The target is an anti-sigma factor antagonist from Microbispora: MECYPRLKLVAADKIGKDEMGRLHIVVGHKPPHTVLALDGELDVATAPHLDDAFVRECEAGYRKVILDVGALRFCDSYGLRMLLRLQDRCVADGGRMVLADTRGMLARVLNLTGLERALVQFETVERAAAEL

The starting design is an 81-residue minibinder: QSAAEKRDDKMMDPKDNGGLPIKKMLHKVTIRELKEMIAELKENIAAVESPRNREVAEKELATVEKELKKKIAAGYSLKEN

Predicted structure:
Amino acid sequence: MECYPRLKLVAADKIGKDEMGRLHIVVGHKPPHTVLALDGELDVATAPHLDDAFVRECEAGYRKVILDVGALRFCDSYGLRMLLRLQDRCVADGGRMVLADTRGMLARVLNLTGLERALVQFETVERAAAEL
Amino acid sequence: QSAAEKRDDKMMDPKDNGGLPIKKMLHKVTIRELKEMIAELKENIAAVESPRNREVAEKELATVEKELKKKIAAGYSLKEN
């Protein structure tokens, strides 16, 4: 069990949102699914933060992962590469990772490249959970 | 080489300067779709906090705008011939 003192976490929240980087990840469990809600920018500097959150969920036993990207404002080629690697890792472990609420250039690139076959997109987390 | 590594190699051309790999595919995109992409990129540029990421998005926008102008010019030229 990871133990952060709640007092330190509260202080970090007041100060650290501007200092924790440009990607905030909120985890919500809907067994058997885990939902990672991404808020901000997914790039070379922030992709390791997503990887760390993903690893924690896998270590907790989740194999059905939904990335809610509705609040994701930016994704570059490094971010896309991370998404593909995490999906491949999920499949290798007998699970699956899908995207919910994909928008903008990310949605367009996935559809144009045929990568939507690997990174399946759903309109909402609820739809993803029903199908996953 | 795994399926993920093959997709990664195909999508992650070192020449892409960090942006999403759209340049090679723009010739397949319609004028309407290009206009939609431009509107979406302008929205993203307004919302992005990182100066580096804004610059990436602005380069993507310029690339899409250049293709739109090219397609419009090509259509106009065909009508005149």

The site combines helical and loop surfaces of the target. Its helices supply the hydrophobic Leu80, Leu84, Met105, Val109, Leu112 and Leu115, along with Ser77, Arg81 and Arg108. Its loops present Phe74 and the acidic Glu41, Asp43 and Asp76. Every structure here is predicted, and every verdict on binding is computed from those predictions, with nothing measured. Each mutant is made from and compared with the working design, the best so far, which at first is the starting design.

The substitution p.Asn53Leu replaces an asparagine in binder helix 4 that hydrogen-bonds to target Glu41 and Asp43 and rests against Asp43 and Phe74. In predicted binding, a large advantage goes to the working design. The mutant cannot be placed reliably on the target, so its contacts are unknown. A leucine side chain cannot donate hydrogen bonds, and it probably leaves the target's carboxylates without a polar partner.

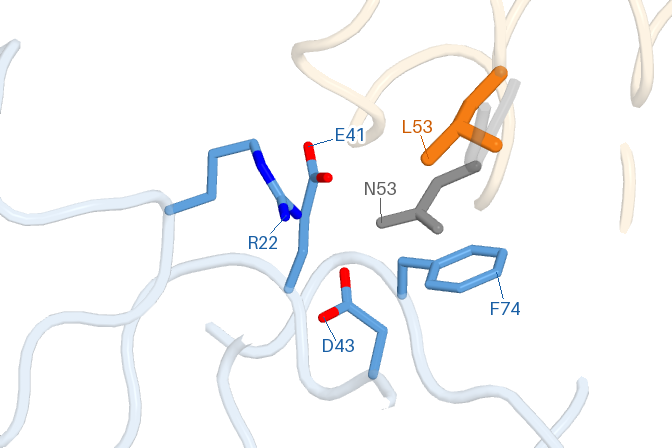
The p.Asn53Leu mutant is laid onto the earlier pose, with the old side chain in gray, the new one in orange and target Arg22, Glu41, Asp43 and Phe74 in blue. Only one of the repeated predictions is pictured each time, with dashes for its possible hydrogen bonds; some don't hold up in repeat predictions, and the text doesn't count them.

In p.Pro21Val, the binder gives up a loop proline that lies against target Leu80 and Val109. The predicted effect on binding is neutral, and the working design stays. Val21 only grazes target Met105 and Val109, while binder Leu20 trades target Met105 for Leu106 and binder Met25 reaches target Val109. Small adjustments among the neighbors seem to absorb the change.

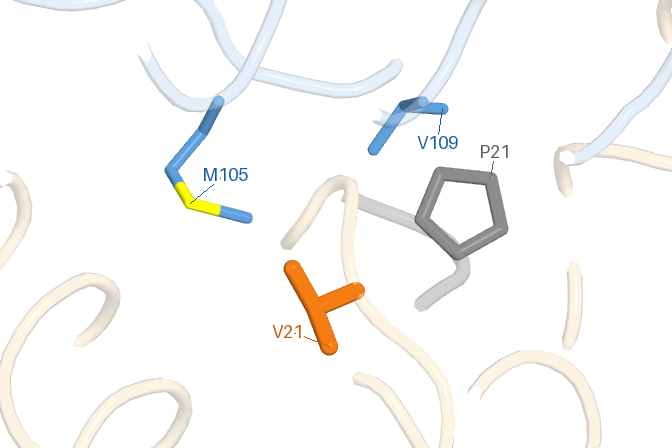
Target Met105 and Val109 are shown at p.Pro21Val, with the old binder laid onto the new pose.

The p.Asp8Phe mutant changes an aspartate in binder helix 1 that touches target Arg81. After this substitution, the predicted affinity is much higher, and the mutant becomes the working design. Phe8 keeps the contact with target Arg81 and extends to Ser77, Leu80, Leu84 and Leu115. The ring probably buries a leucine-rich surface that a short, charged side chain cannot cover. Binder Asp9 also gains a salt bridge to target Arg81, so that charge has an acidic partner.

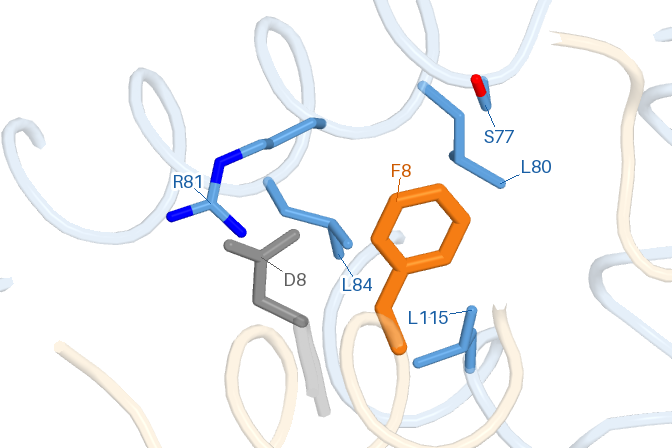
Target Ser77, Leu80, Arg81, Leu84 and Leu115 are shown at p.Asp8Phe, with the old binder laid onto the new pose.

With p.Ile22Thr, a polar residue replaces a binder loop isoleucine that contacts target Met105. Against the working design, predicted binding is a tie, and Ile22 stays. Thr22 has no stable contact with the target. Binder Pro21 picks up target Met105, which may offset the loss of other contacts along this loop.

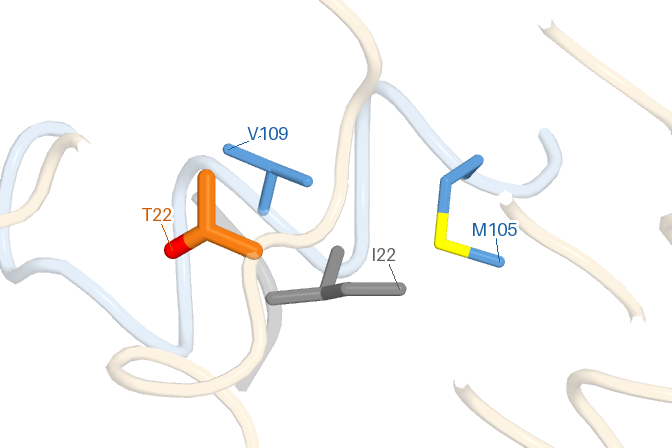
The p.Ile22Thr substitution is shown with target Met105 and Val109.

In the same loop, p.Leu20Arg replaces a leucine seated among target Cys75, Asp76, Leu80, Met105 and Val109. The modelled effect on binding is strongly negative. Arg20 finds no lasting partner, and binder Gly18 loses its backbone hydrogen bonds to target Ser77. A long, charged side chain probably cannot settle in this mostly hydrophobic pocket, even with target Asp76 nearby, and disturbs the adjoining backbone.

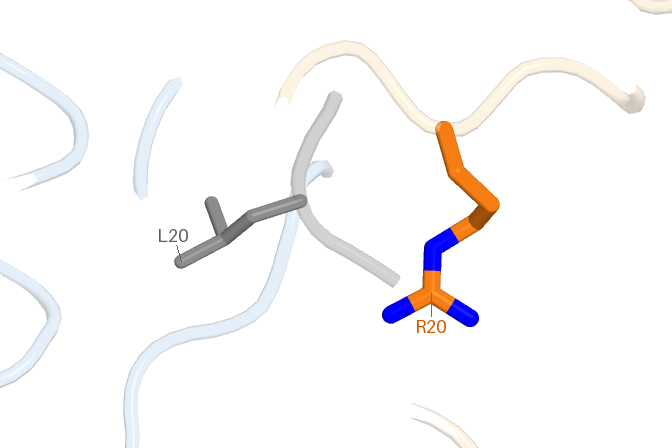
The p.Leu20Arg substitution is shown with the old binder laid onto the new pose and no target residue near enough to draw.

The p.Phe8Ala mutant removes the binder ring that covers target Ser77, Leu80, Arg81, Leu84 and Leu115. Afterward the expected affinity is lower, so Phe8 stays. Ala8 just brushes target Leu84 and Leu115. This suggests that the value of phenylalanine includes the surface it buries and goes beyond removing the original aspartate's charge.

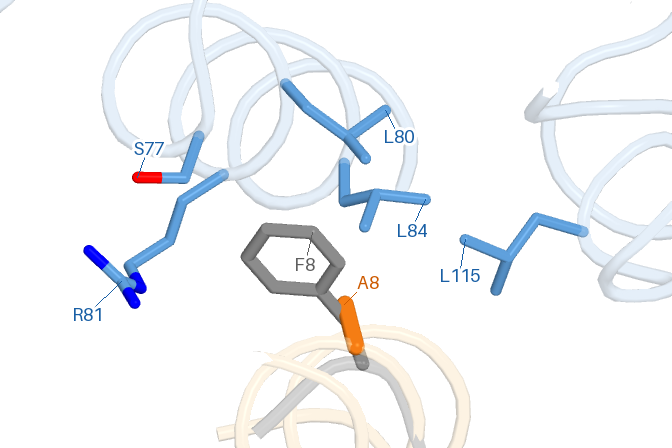
The p.Phe8Ala substitution is shown with target Ser77, Leu80, Arg81, Leu84 and Leu115.

In binder helix 3, p.Glu40Asp shortens a side chain that forms a salt bridge with target Arg108. The advantage in predicted binding goes to the mutant, which becomes the working design and carries Phe8 with it. Asp40 keeps the bridge and also lies against target Gly104 and Met105. Elsewhere, binder Arg7 gains a hydrogen bond to the backbone of target Thr113, and binder Pro21 meets target Leu80. The shorter acid may allow a closer fit without giving up the charge pair.

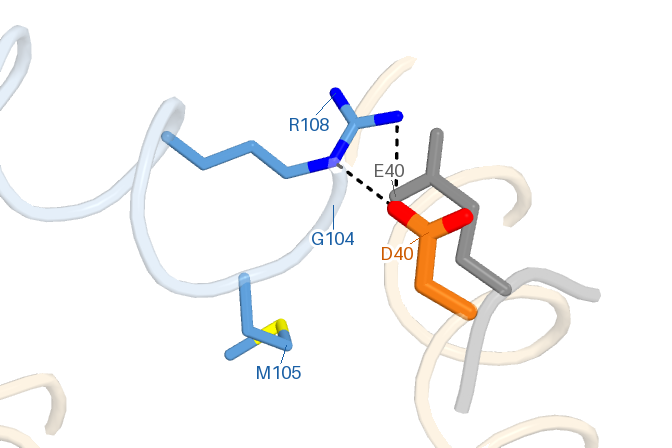
Target Gly104, Met105 and Arg108 are drawn around p.Glu40Asp.

The substitution p.Arg7Leu replaces that helix 1 arginine, which touches target Leu115 as well as bonding to Thr113. Its computed effect on binding is neutral, and Arg7 is retained. Leu7 lacks the hydrogen bond but rests on target Gly114 and Leu115, so nonpolar contact plausibly makes up the difference.

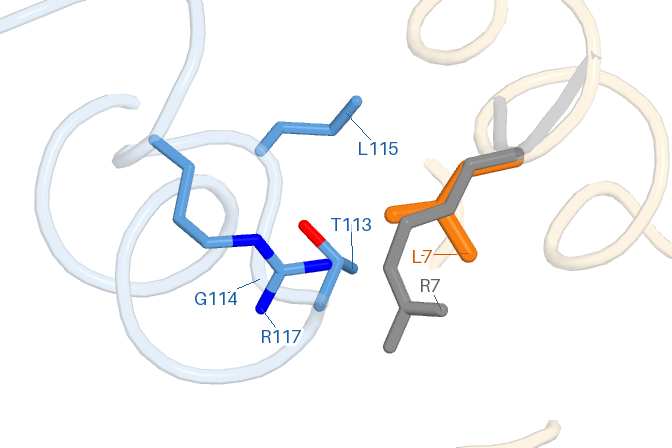
Target Thr113, Gly114, Leu115 and Arg117 are drawn around p.Arg7Leu.

The p.Ile22Thr substitution recurs, now in a binder carrying Asp40, where Ile22 only skims target Met105 and Val109. After the change, the predicted affinity is lower. Thr22 again makes no stable contact, and binder Leu20 loses target Cys75. That loss also occurs in the earlier, tied mutant, so the contacts do not clearly explain the difference. Tolerance for threonine may depend on the rest of the design.

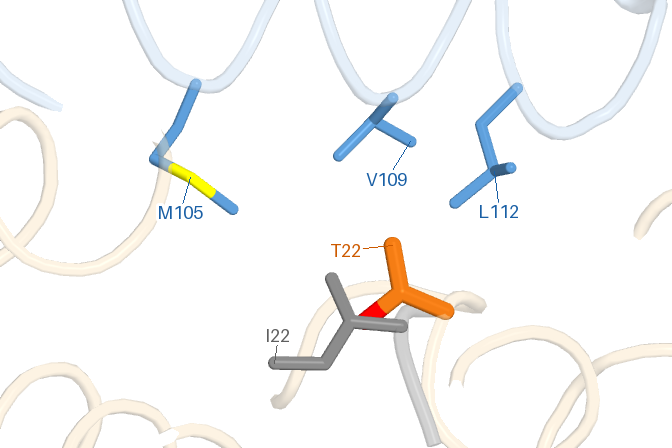
The p.Ile22Thr substitution is shown with target Met105, Val109 and Leu112.

In p.Val48Leu, a larger side chain replaces a binder loop valine that sits against target Glu41 and Phe74. The comparison of modelled binding favors the working design. Leu48 keeps those partners and adds target Arg73, but binder Ala47 loses its own contact with that arginine, and binder Glu5 loses a salt bridge to target Arg81. The extra bulk may shift the binder enough to cost more than it adds.

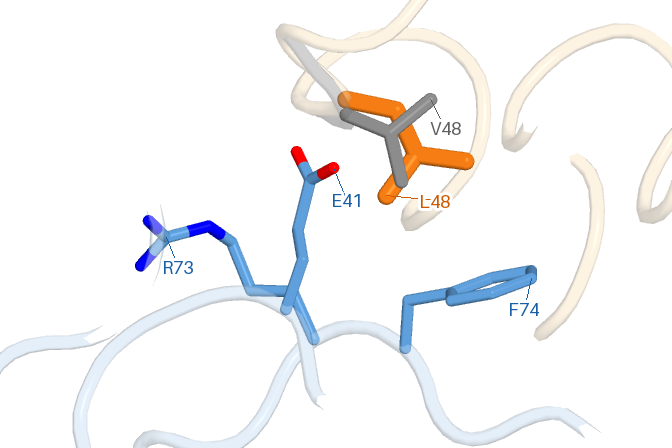
Target Glu41, Arg73 and Phe74 are drawn around p.Val48Leu.

The p.Met25Gly mutant strips away a side chain in binder helix 2 that makes only light contact with target Leu112. The predicted effect on binding is neutral, and Met25 stays. Gly25 is similarly marginal against Leu112. Binder Val29 loses that target leucine, while binder Pro21 gains target Thr113. The methionine appears to contribute little to the interface.

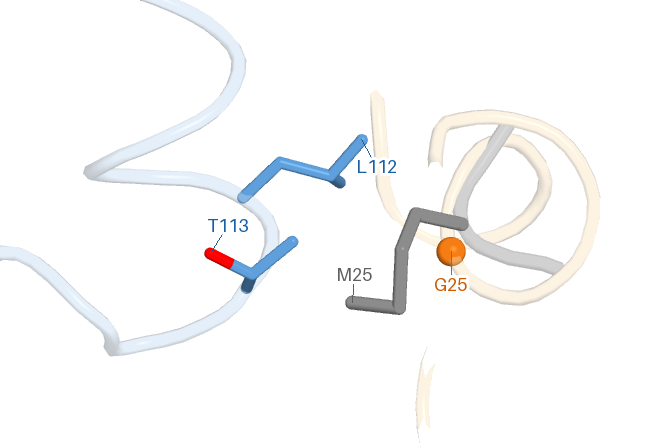
The p.Met25Gly substitution is shown with target Leu112 and Thr113.

With p.Glu49Lys, the charge is reversed on a binder loop residue whose backbone hydrogen-bonds to target Glu41 and whose side chain lies near that same acid. The expected affinity is about the same afterward, and Glu49 stays. Lys49 keeps the backbone bond but now lies near target Arg73, apparently exchanging one repulsion for another.

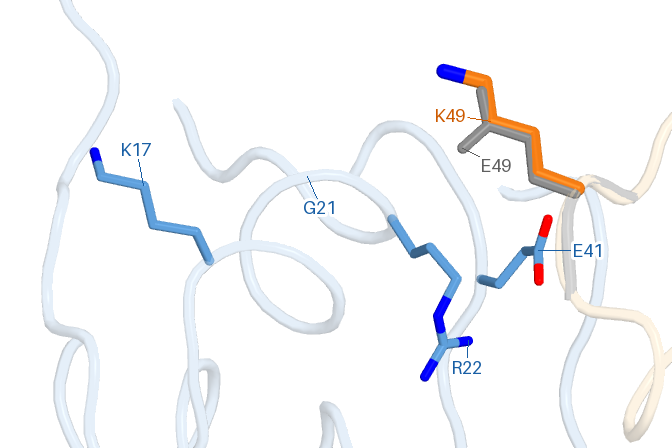
Target Lys17, Gly21, Arg22 and Glu41 are drawn around p.Glu49Lys.

The substitution p.Leu20Ile puts an isomer in place of the binder leucine that contacts target Cys75, Asp76, Leu80, Met105 and Val109. The working design holds a large advantage in predicted binding. Ile20 touches target Asp76, Ser77 and Val109 but misses Cys75, Leu80 and Met105, and binder Arg7 loses its hold on target Thr113 and Leu115. Branching next to the backbone probably keeps isoleucine from filling the pocket. Taken with the arginine mutant, this points to a need for shape as well as hydrophobicity.

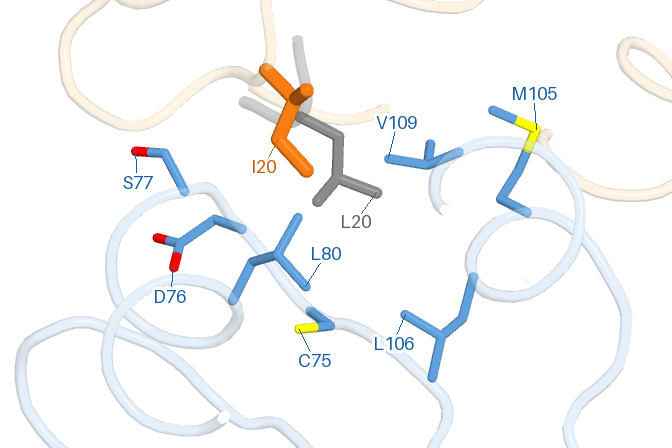
The p.Leu20Ile substitution is shown with target Cys75, Asp76, Ser77, Leu80, Met105, Leu106 and Val109.

In p.Asn53Thr, a hydroxyl-bearing side chain replaces the binder amide that bonds to target Glu41 and Asp43 beside Phe74. The computed effect on binding is strongly negative. Thr53 hydrogen-bonds to target Arg22 and Glu41 and still touches Phe74, but it loses Asp43, and binder Ser50 loses its backbone bond to target Glu41. Since leucine also fares badly, the position probably depends on the reach and hydrogen-bonding geometry of asparagine.

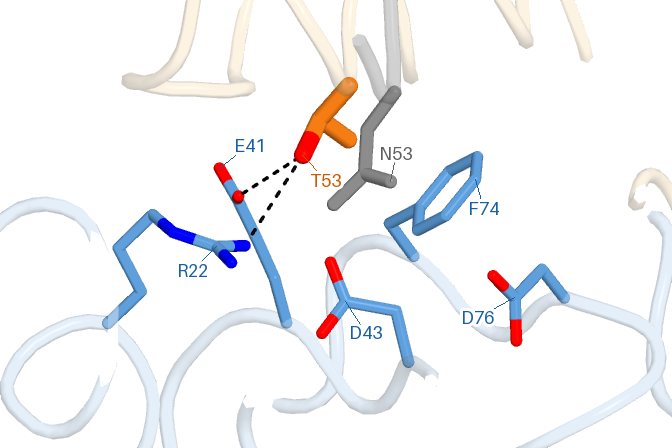
Target Arg22, Glu41, Asp43, Phe74 and Asp76 are drawn around p.Asn53Thr.

The p.Arg7Pro mutant replaces the binder arginine that bonds to the backbone of target Thr113 and leans on Leu115. After this substitution, the modelled affinity is lower. Pro7 makes no lasting contact, although binder Met11 takes up target Leu115. Unlike leucine, proline offers no contact of its own in exchange, and it may also distort helix 1 next to binder Phe8.

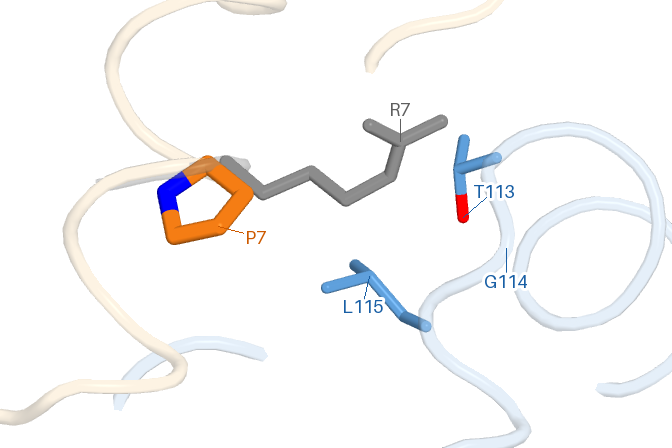
The p.Arg7Pro substitution is shown with target Thr113, Gly114 and Leu115.

Earlier in that helix, p.Ala4Gly removes a methyl group from a residue at the fringe of target Leu84, Leu115 and Ala118. Mutant and working design tie in predicted binding, and Ala4 stays. Gly4 has the same faint contacts, suggesting that the methyl buries little surface.

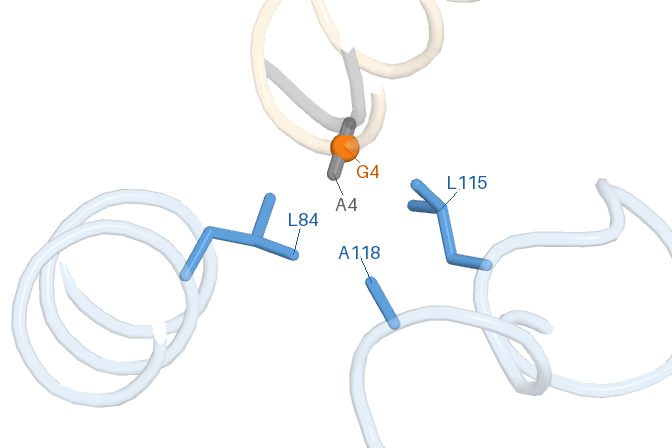
Target Leu84, Leu115 and Ala118 are drawn around p.Ala4Gly.

The substitution p.Gly18Arg adds a long side chain to a binder loop residue whose backbone hydrogen-bonds to target Ser77. The predicted effect on binding is neutral, and Gly18 is retained. Arg18 preserves those bonds, forms a salt bridge with target Asp76 and lies against Tyr78, while binder Asn17 gains hydrogen bonds to target Ser77 and Tyr78. The cost of ordering and desolvating these polar groups may cancel what they add.

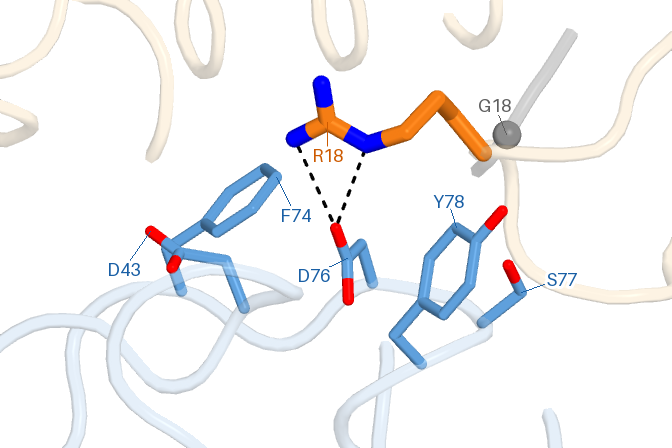
The p.Gly18Arg substitution is shown with target Asp43, Phe74, Asp76, Ser77 and Tyr78.

The best design overall is p.Asp8Phe+p.Glu40Asp, which has a confidently modelled interface and is predicted to bind far better than the starting design: QSAAEKRFDKMMDPKDNGGLPIKKMLHKVTIRELKEMIADLKENIAAVESPRNREVAEKELATVEKELKKKIAAGYSLKEN

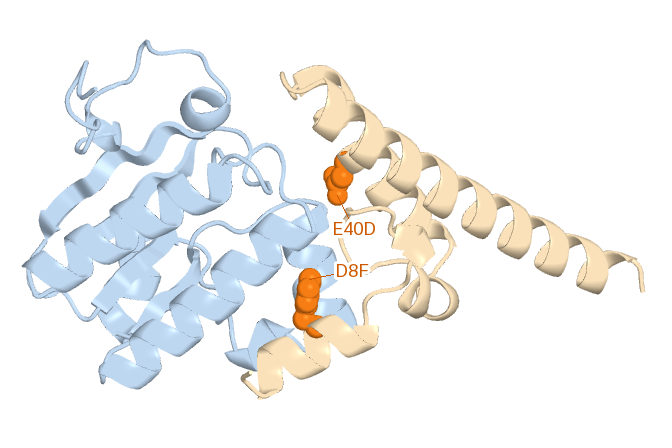
The whole final complex shows the target in pale blue and the binder in pale orange, with the side chains of p.Asp8Phe+p.Glu40Asp as orange spheres.

For this target, the predictions favor a binder that combines fitted hydrophobic side chains with well-placed polar ones. Binder position 8 does best with a large hydrophobic group, here phenylalanine, over target Leu80, Leu84 and Leu115. Position 20 calls for leucine in the pocket lined by target Cys75, Leu80, Met105 and Val109. Position 53 calls for asparagine to span target Glu41 and Asp43, and position 40 prefers the shorter acid, aspartate, opposite target Arg108. Backbone hydrogen bonds to target Ser77 and Glu41 also look worth preserving.

Binder positions 4, 18, 21, 25 and 49 tolerate the substitutions tried, and position 7 accepts leucine, all without predicted gain. The predictions argue against arginine or isoleucine at binder position 20, leucine or threonine at 53, alanine or aspartate at 8, proline at 7, leucine in place of valine at 48 and, once Asp40 is present, threonine at 22.